The target is a bacterial GIY-YIG nuclease family protein, and the binder is a nanobody.

Target sequence: MTTLEKRFEQDMISIYTTAKKECGYNANRFLQMIGAKGGLATAKQLIGKPGGTDGFTTLWEHGRLDLSVEAYVLKPEYAELFTEDEKKMCRDRLLQFGYEIN

Starting nanobody sequence, the first parent, with both chains numbered sequentially from their first residue: QVQLVESGGGLVQAGGSLRLSCAASGITFSSYAMAWYRQDPGKQRALVARIGILGSTIYDDSVKGRFTISRDNAKNTVHLQMNSLKPEDTAVYYCNAIGNNGGDDYWGQGTQVTVSS

A model of the two together, with the target as the first chain:
């Protein structure tokens, strides 16, 4: 696992912790997936779900899409970890739900 | 086991209205975010409207101001009021319950909406 991939995984664990503390959303399956295949592979699987996950929807209703996997995929420091199609999917989904990118 | 049963589709003239209904059974309905999707040939289903557990709503830009999603947790129903219909609204519309805890989504059978000129 590269240094950048490890940093991304740490962020995935951090958003789990923050979403649990601040939104009451207990994403145990998300954490289990990270343990099994790592943060990057987990993020790629979750963003591929059409319409987003229940976690995305929960964060949307709490006004916390800043904690979404989709928002982290789009951070400039992680740009090389994702394809243009993956980033476009995240951008389109976030814009659809009223989240300002950049 | 889990069933989402759609009704209210049909043929309507442009400018008209339809009200789609979806009755859910076999789930704890109030714990699910609900949505309406529609499907164009050869494409994935596209989100039309979503209503969250807390009642938040979101609409695709093409239907804002014309469609209204609502839910009735006491009756386990979700509705889509479709006003000012246009021929481009012609599609198969699907009721959707978003899967909890990484589970699969539930889908209705789809109902055809056809808007004629």
């Amino acid at each position: 696992m590269t240094t950048l991939e490890k940093r991304f995984e740490q962020d995935m664990i951090s958003i789990y912790t923050t979403a649990k503390k601040e939104c009451g959303y207990n994403a145990n399956r998300f954490l289990q997936m990270i343990g099994a295949k790592g943060g990057l592979a987990t993020a790629k699987q979750l963003i591929g779900k059409p319409g987003g996950t229940d976690g995305f929807t929960t964060l949307w209703e709490h006004g916390r899409l800043d904690l979404s996997v989709e928002a982290y995929v789009l951070k400039p420091e992680y740009a090389e970890l994702f394809t243009e199609d993956e980033k476009k999917m995240c951008r389109d989904r976030l814009l659809q739900f009223g989240y300002e990118i950049n | 086991q889990v069933q989402l049963v759609e009704s209210g589709g049909g043929l309507v003239q442009a400018g008209g209205s339809l009200r789609l209904s979806c009755a859910a059974s076999g789930i704890t309905f109030s714990s699910y975010a609900m949505a309406w999707y529609r499907q164009d040939p050869g494409k994935q289903r596209a989100l039309v409207a979503r209503i969250g557990i807390l009642g938040s709503t979101i609409y695709d830009d093409s239907v804002k101001g014309r469609f209204t999603i609502s839910r009735d947790n006491a009756k386990n129903t979700v509705h889509l009021q479709m006003n000012s219909l246009k021929p481009e609204d012609t599609a198969v519309y699907y009721c959707n319950a978003i899967g909890n805890n990484g589970g699969d989504d539930y889908w209705g059978q789809g109902t055809q909406v056809t808007v004629s000129s």

No laboratory measurements inform what follows: the structures and the effects on binding are all computational predictions.

Step 1: G99A

The G99A variant is set against the parent sequence, and its predicted binding to the target is inferior. G99 sits in CDR3 of the binder, where it makes only slight contact with the target's K49 and D54. Alanine adds a single methyl group, and in the model the residue keeps its light touch on D54 but no longer reaches K49. The loss is small on paper, so the contacts account for the result only in part; possibly this tight stretch of CDR3 has little use for even a small side chain. The parent sequence stays as it was.

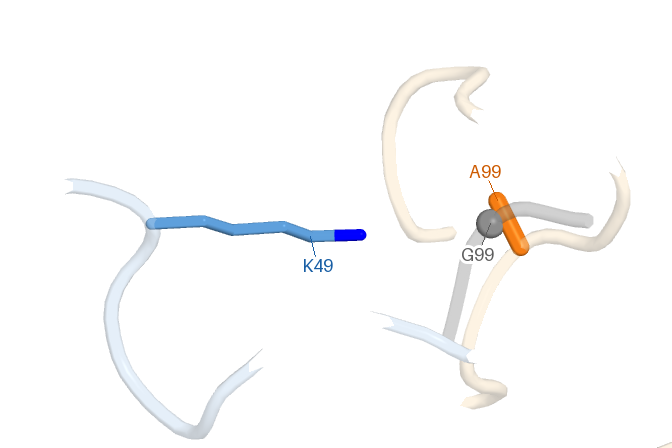
Close-up of G99A, with the old side chain in gray, the new one in orange and the target's K49 in blue. These views use one predicted model apiece and draw its polar contacts as dashes; the discussion ignores those that don't recur across predictions.

Step 2: T57A

What the T57A substitution does to binding, relative to the parent sequence, is reduce it, according to the prediction. T57 lies in CDR2 and grazes the target's W60; alanine, smaller and without the hydroxyl group, grazes it too. The visible change is at a neighbor: the binder's R50 no longer packs against W60. Losing that contact with a large aromatic surface may contribute to the weaker prediction, although the model does not show why a change at position 57 should disturb R50. The substitution is not carried forward.

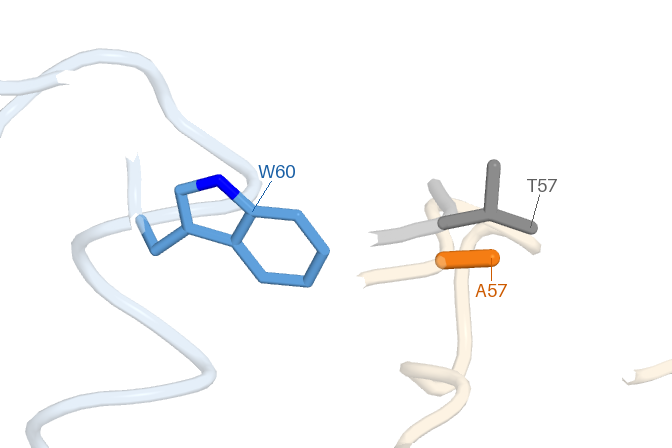
Close-up of T57A beside the target's W60.

Step 3: L54Y

L54Y is predicted to render the binder less sticky toward the target. In the parent sequence, L54 of CDR2 does two things: its backbone hydrogen-bonds to the target's E61, and its side chain packs against that same residue. Tyrosine preserves both interactions in the model. The contacts therefore offer no explanation for the drop. It is a useful reminder that an unchanged contact list does not guarantee unchanged predicted binding. Leucine remains at position 54.

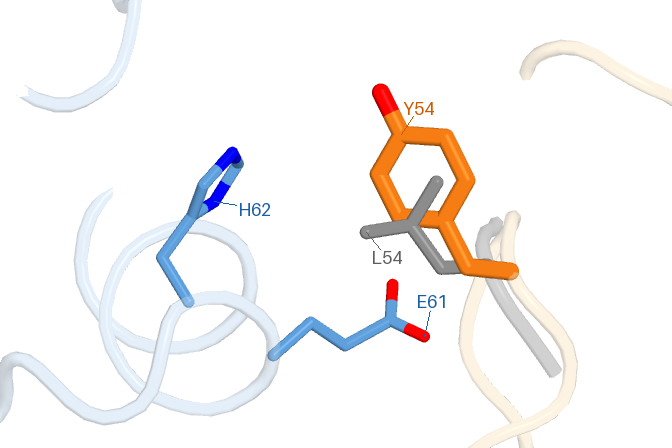
Close-up of L54Y near the target's E61 and H62.

Step 4: I58V

The I58V variant, set against the parent sequence, is predicted to be a stronger binder of the target. I58 is a CDR2 residue whose side chain packs on two aromatic residues of the target, W60 and F97. Valine is also hydrophobic but one carbon smaller. It keeps both of those contacts and adds packing against the target's Q96. A plausible reading is that the more compact side chain fits this surface better while remaining greasy enough for the aromatic rings. The substitution is accepted, and the parent sequence now carries V58.

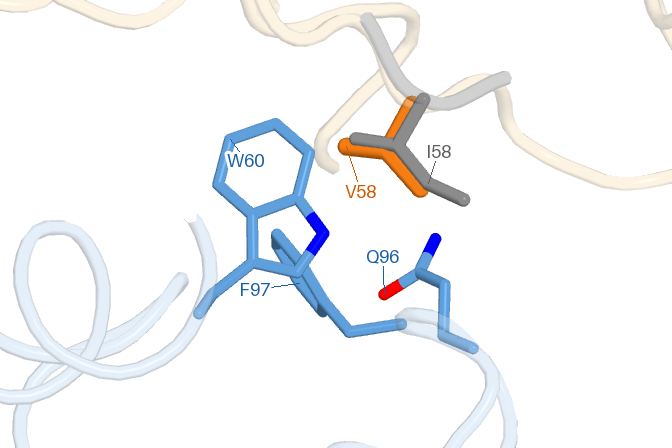
Close-up of I58V against the target's W60, Q96 and F97.

Step 5: N101F

Predicted binding strength for the N101F variant seems lower than for the parent sequence. N101 belongs to CDR3, and its recorded contribution is a hydrogen bond from its backbone to the target's D54. Because the backbone makes that bond, it can survive a change of side chain, and in the model it does. What changes is the side chain itself, from small and polar to large and aromatic, with no new contact to show for it. The bulky hydrophobic ring may simply be poorly accommodated here, but the contacts do not settle the matter. N101 is retained.

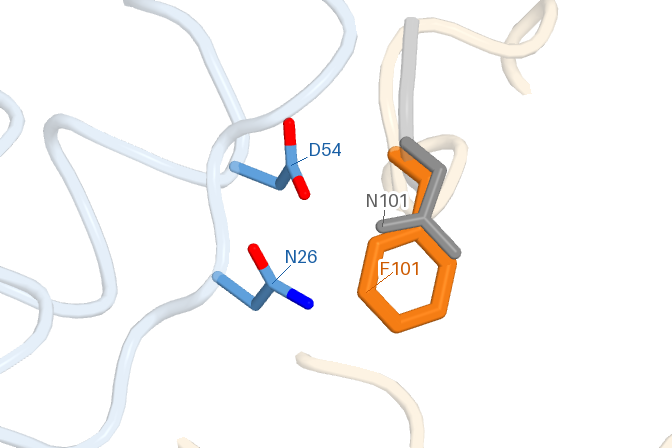
Close-up of N101F near the target's N26 and D54.

Step 6: T57F

T57F likely disfavors complex formation, by the model's estimate. This is the CDR2 position already tried as alanine, and T57 still makes only a slight contact with the target's W60. Phenylalanine might be expected to stack on that tryptophan, since both are aromatic, yet the modelled contact remains just as slight. Taken with step 2, the prediction falls whether the side chain shrinks or grows. Both replacements remove threonine's hydroxyl group, but no target contact is recorded for it, so the preference for threonine is observed here rather than explained. T57 stays.

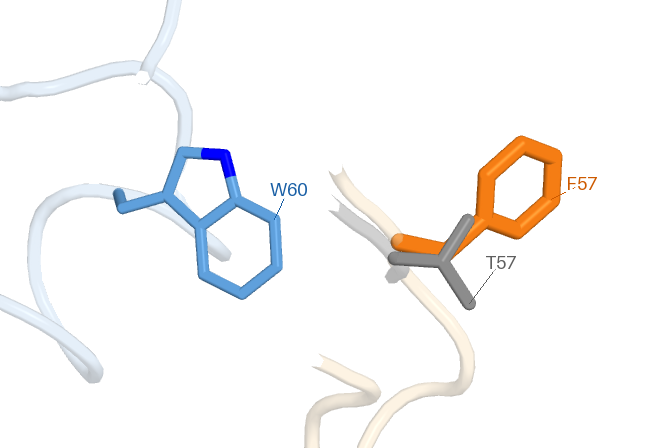
Close-up of T57F beside the target's W60.

Step 7: D105S

The D105S variant is set against the parent sequence, and its predicted binding to the target is far inferior. D105, in CDR3, carries a negative charge that forms a salt bridge with the positively charged K49 of the target. Serine is polar but uncharged, and it makes no steady contact with the target at all. Elsewhere the binder picks up some interactions: A33 packs on T57, N100 packs on Y25, and the backbone of G102 hydrogen-bonds to D54. It also loses the packing of I98 on D54. The gains evidently do not compensate, and the lost charge pairing is the likeliest cause. D105 is kept.

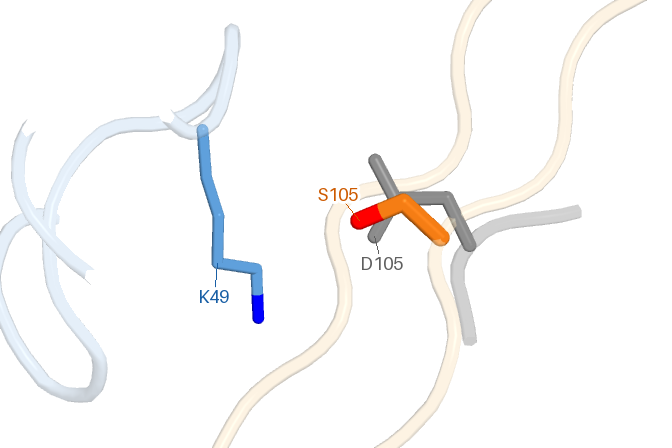
Close-up of D105S near the target's K49.

Step 8: S56G

What the S56G substitution does to binding, relative to the parent sequence, is reduce it greatly, as predicted. S56 is among the busiest residues of CDR2. It packs on the target's W60 and E61, and it hydrogen-bonds to E61 twice over, once through its backbone and once through its side chain. Glycine has no side chain, so only the backbone hydrogen bond remains. The size of the predicted loss suggests that serine's small polar side chain matters a good deal at this spot. The parent sequence keeps S56.

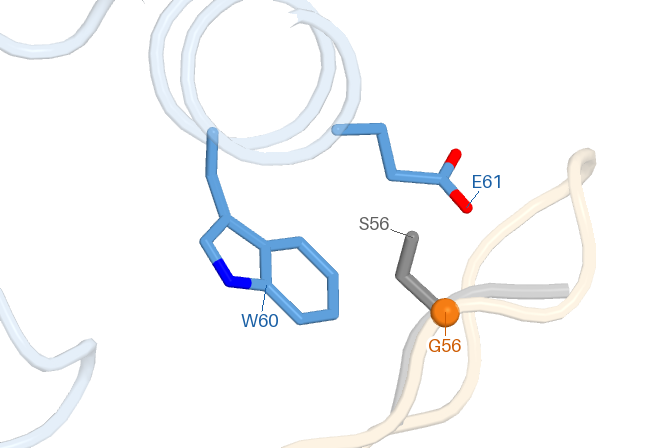
Close-up of S56G beside the target's W60 and E61.

Step 9: I98V

I98V is predicted to render the binder neither noticeably more nor less sticky toward the target. I98 is a CDR3 residue that packs on the target's D54 and T57. Valine, slightly shorter, still packs on D54 but gives up T57. Since the two variants come out about level, the contact with T57 may be worth little by itself, or its loss may be offset by something the contacts do not reveal. With no clear advantage, the substitution is not adopted, and isoleucine stays.

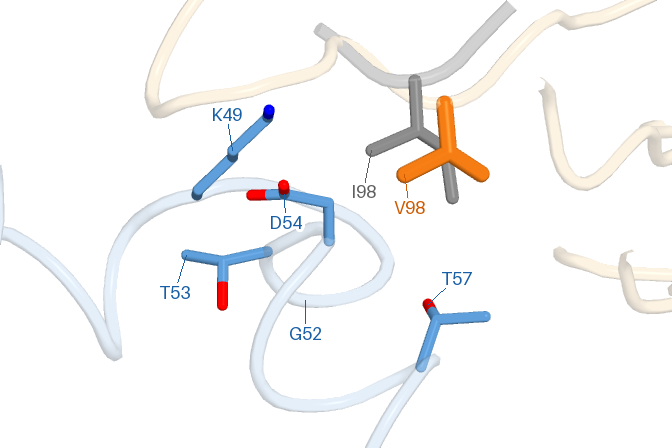
Close-up of I98V near the target's K49, G52, T53, D54 and T57.

Step 10: I98L

The I98L variant, set against the parent sequence, is predicted to be a stronger binder of the target. Leucine has the same number of carbons as isoleucine but branches farther along the side chain. In the model it holds the packing on the target's D54 and T57 and extends it to T53, while the neighboring N100 now packs on D54. There is a price: R50 loses its hydrogen bond to T57 and its packing on W60 and F97. The prediction still improves, so the wider hydrophobic contact at position 98 may outweigh what R50 gives up. The substitution is accepted, and the parent sequence now carries both V58 and L98.

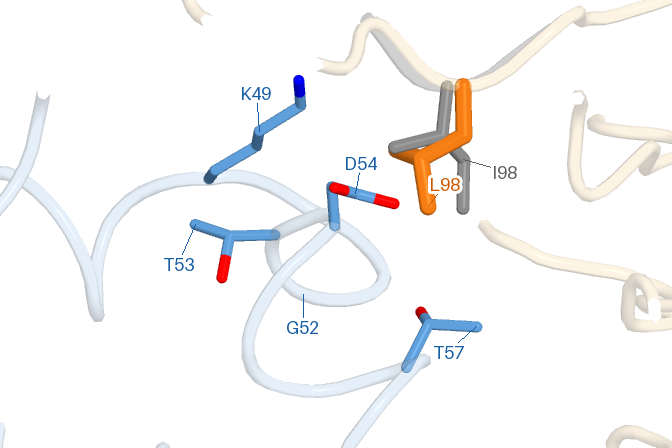
Close-up of I98L near the target's K49, G52, T53, D54 and T57.

Step 11: G52L

Predicted binding strength for the G52L variant seems far lower than for the parent sequence. G52 lies in CDR2 and touches the target's W60 and E61 only lightly. With leucine in its place, the model no longer settles on a placement of the binder that can be trusted, so no new contacts can be described. Glycine is the smallest residue, and a likely reading is that this close to the target there is little room for a bulky side chain. G52 is retained.

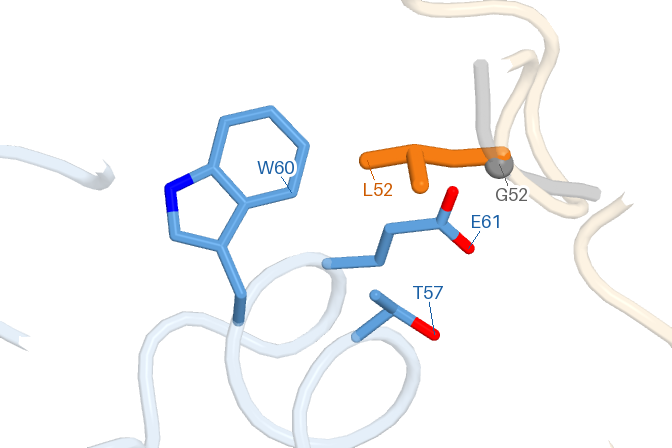
Close-up of G52L near the target's T57, W60 and E61.

Step 12: D105Y

D105Y likely disfavors complex formation, and the predicted loss is large. The parent's D105 holds its salt bridge with the target's K49; tyrosine carries no such charge and manages only a faint contact with P50. The binder also shifts on the target. L47 gains packing on Q96 and R50 on F97, but R50 loses its hydrogen bond to the backbone of G51, V58 its packing on Q96, and L98 its packing on T53. Like serine in step 7, tyrosine removes the negative charge, and both variants are predicted to do badly. D105 stays.

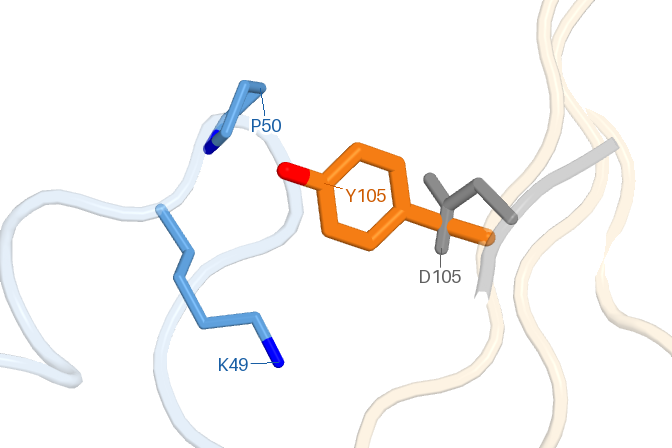
Close-up of D105Y near the target's K49 and P50.

Step 13: L54K

The L54K variant is set against the parent sequence, and its predicted binding to the target is indistinguishable. L54 contributes a backbone hydrogen bond to the target's E61 and packs on it. Lysine does both and also packs on H62. Its positive charge lies near the negative E61, which could be favorable, but the model records no salt bridge between them and the prediction shows no clear gain. Position 54 seems to tolerate lysine better than the tyrosine of step 3, for reasons the contacts do not show. The parent sequence keeps leucine.

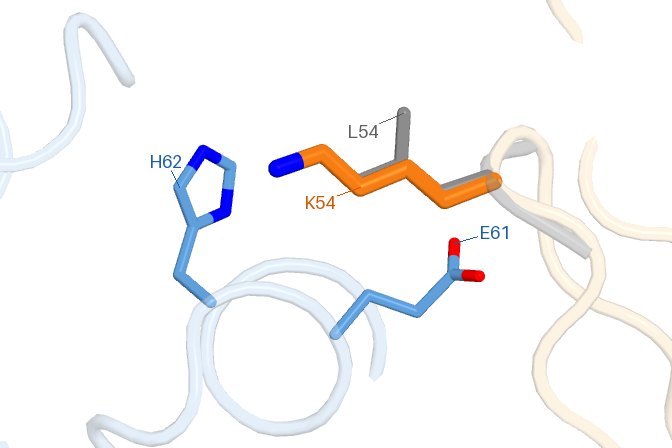
Close-up of L54K near the target's E61 and H62.

Step 14: L98S

What the L98S substitution does to binding, relative to the parent sequence, is reduce it sharply, as modelled. L98 packs on the target's T53, D54 and T57. Serine trades this for polar contacts: it hydrogen-bonds to D54 and to that residue's backbone, and packs on D54 alone. The binder's position shifts, bringing a hydrogen bond from R50 to T57 and backbone hydrogen bonds from N100 to D54 and from N101 to Y25, while N100 stops packing on D54. More hydrogen bonds, then, do not mean a better prediction. The probable reason is the loss of leucine's hydrophobic bulk. L98 remains.

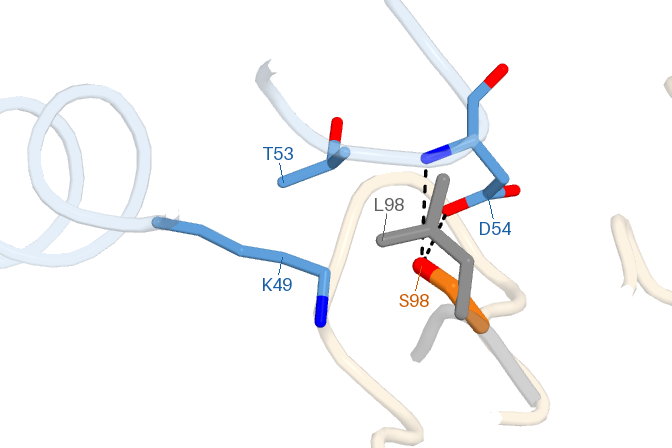
Close-up of L98S near the target's K49, T53 and D54, with the old binder laid onto the new pose.

Step 15: L98R

L98R is predicted to render the binder much less sticky toward the target. The parent's L98 packs on T53, D54 and T57. Arginine is long and positively charged, and in the model the binder adopts a different pose altogether, in which R98 packs on the target's G63 and R64. That places it close to a residue of like charge, which is expected to be unfavorable. Because the whole pose changes, the result cannot be pinned on that one repulsion, but a charged side chain does appear to suit this position poorly. Leucine is kept.

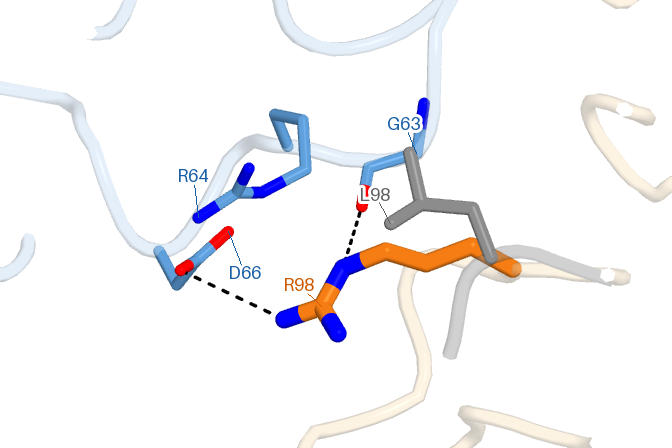
Close-up of L98R near the target's G63, R64 and D66, with the old binder laid onto the new pose.

Step 16: G52K

The G52K variant, set against the parent sequence, is predicted to be a far weaker binder of the target. The CDR2 glycine again has only light contacts with W60 and E61 to lose. As with leucine in step 11, the model finds no placement it can support with confidence. One replacement is hydrophobic and the other charged, yet both fail in the same manner, which points to side-chain size rather than polarity as the likely problem. The parent sequence keeps G52.

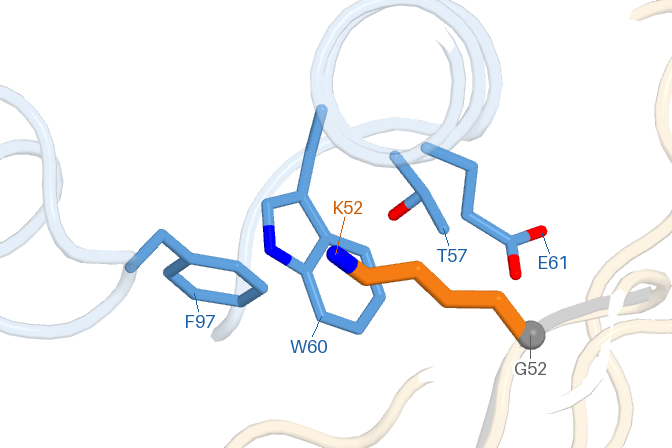
Close-up of G52K near the target's T57, W60, E61 and F97, with the variant laid onto the earlier design's pose.

Step 17: V58W

Predicted binding strength for the V58W variant seems lower than for the parent sequence. V58 packs on the target's W60, Q96 and F97. Tryptophan keeps all three contacts and adds a hydrogen bond to the backbone of Q96. Other residues gain as well: R50 hydrogen-bonds to T57, L54 packs on H62, and the backbone of N101 hydrogen-bonds to D54. On contacts alone this variant looks richer, yet it is predicted to be worse. A cost in fitting so large a side chain could be responsible, which would agree with the gain from the smaller valine in step 4. V58 stays.

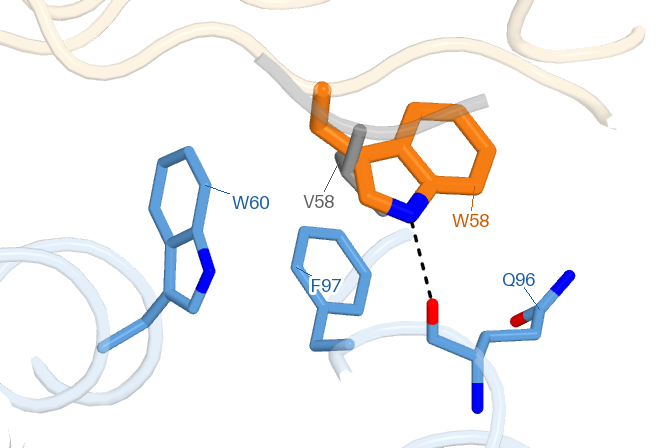
Close-up of V58W against the target's W60, Q96 and F97.

Step 18: G99K

G99K likely disfavors complex formation, and by a wide margin in the prediction. In the parent sequence, G99 lightly touches the target's D54. A lysine might be imagined pairing with that negative charge, but the modelled binder moves to a different pose, where K99 merely brushes G63. Alanine in step 1 was also predicted to be worse, though less severely, so the position seems to favor glycine and to resist a long side chain in particular. The substitution is not carried forward.

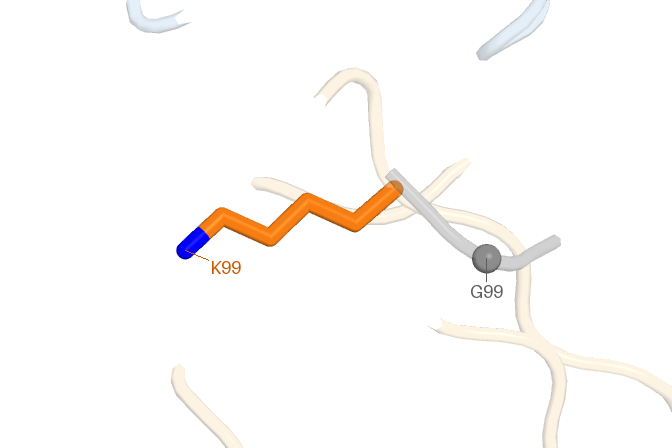
Close-up of G99K, with the old binder laid onto the new pose and no target residue close enough to be drawn.

The final sequence

The best design is the parent sequence that emerged from step 10, which differs from the start by I58V and I98L and is predicted to bind far better than it.

Final nanobody sequence: QVQLVESGGGLVQAGGSLRLSCAASGITFSSYAMAWYRQDPGKQRALVARIGILGSTVYDDSVKGRFTISRDNAKNTVHLQMNSLKPEDTAVYYCNALGNNGGDDYWGQGTQVTVSS

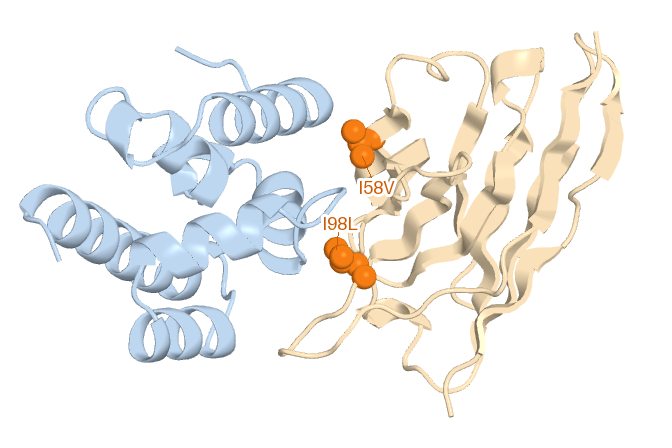
The whole final complex, with the target in pale blue, the binder in pale orange and the side chains that differ from the start shown as orange spheres.

What this target wants from a binder

The predictions favor a CDR2 that lies along the target's E61 and W60. The backbones of I53, L54, G55 and S56 all hydrogen-bond to E61, and S56 adds its small polar side chain, whose removal is predicted to be costly. Position 58 favors a compact hydrophobic residue against W60, Q96 and F97: valine is preferred to both isoleucine and tryptophan. Position 54 accepts leucine or lysine about equally, but not tyrosine. Threonine is favored at 57, for reasons that remain unclear.

In CDR3, position 98 calls for a hydrophobic side chain to pack around T53, D54 and T57. Leucine is predicted to be best, isoleucine and valine are close to each other, and serine and arginine fare badly. Position 105 favors aspartate, which pairs with the positive K49; both uncharged replacements are predicted to be much worse, and no other acidic residue was tried. N101 is favored over phenylalanine.

The things to avoid are side chains at G52, where leucine and lysine both cost the model its confident placement, and at G99, where even alanine is predicted to hurt. R50, L47 and Y37 also touch the target in the final model, but they were never varied, so their importance is untested. Finally, counting contacts is an unreliable guide: V58W and L98S both gain hydrogen bonds, and both are predicted to bind less well.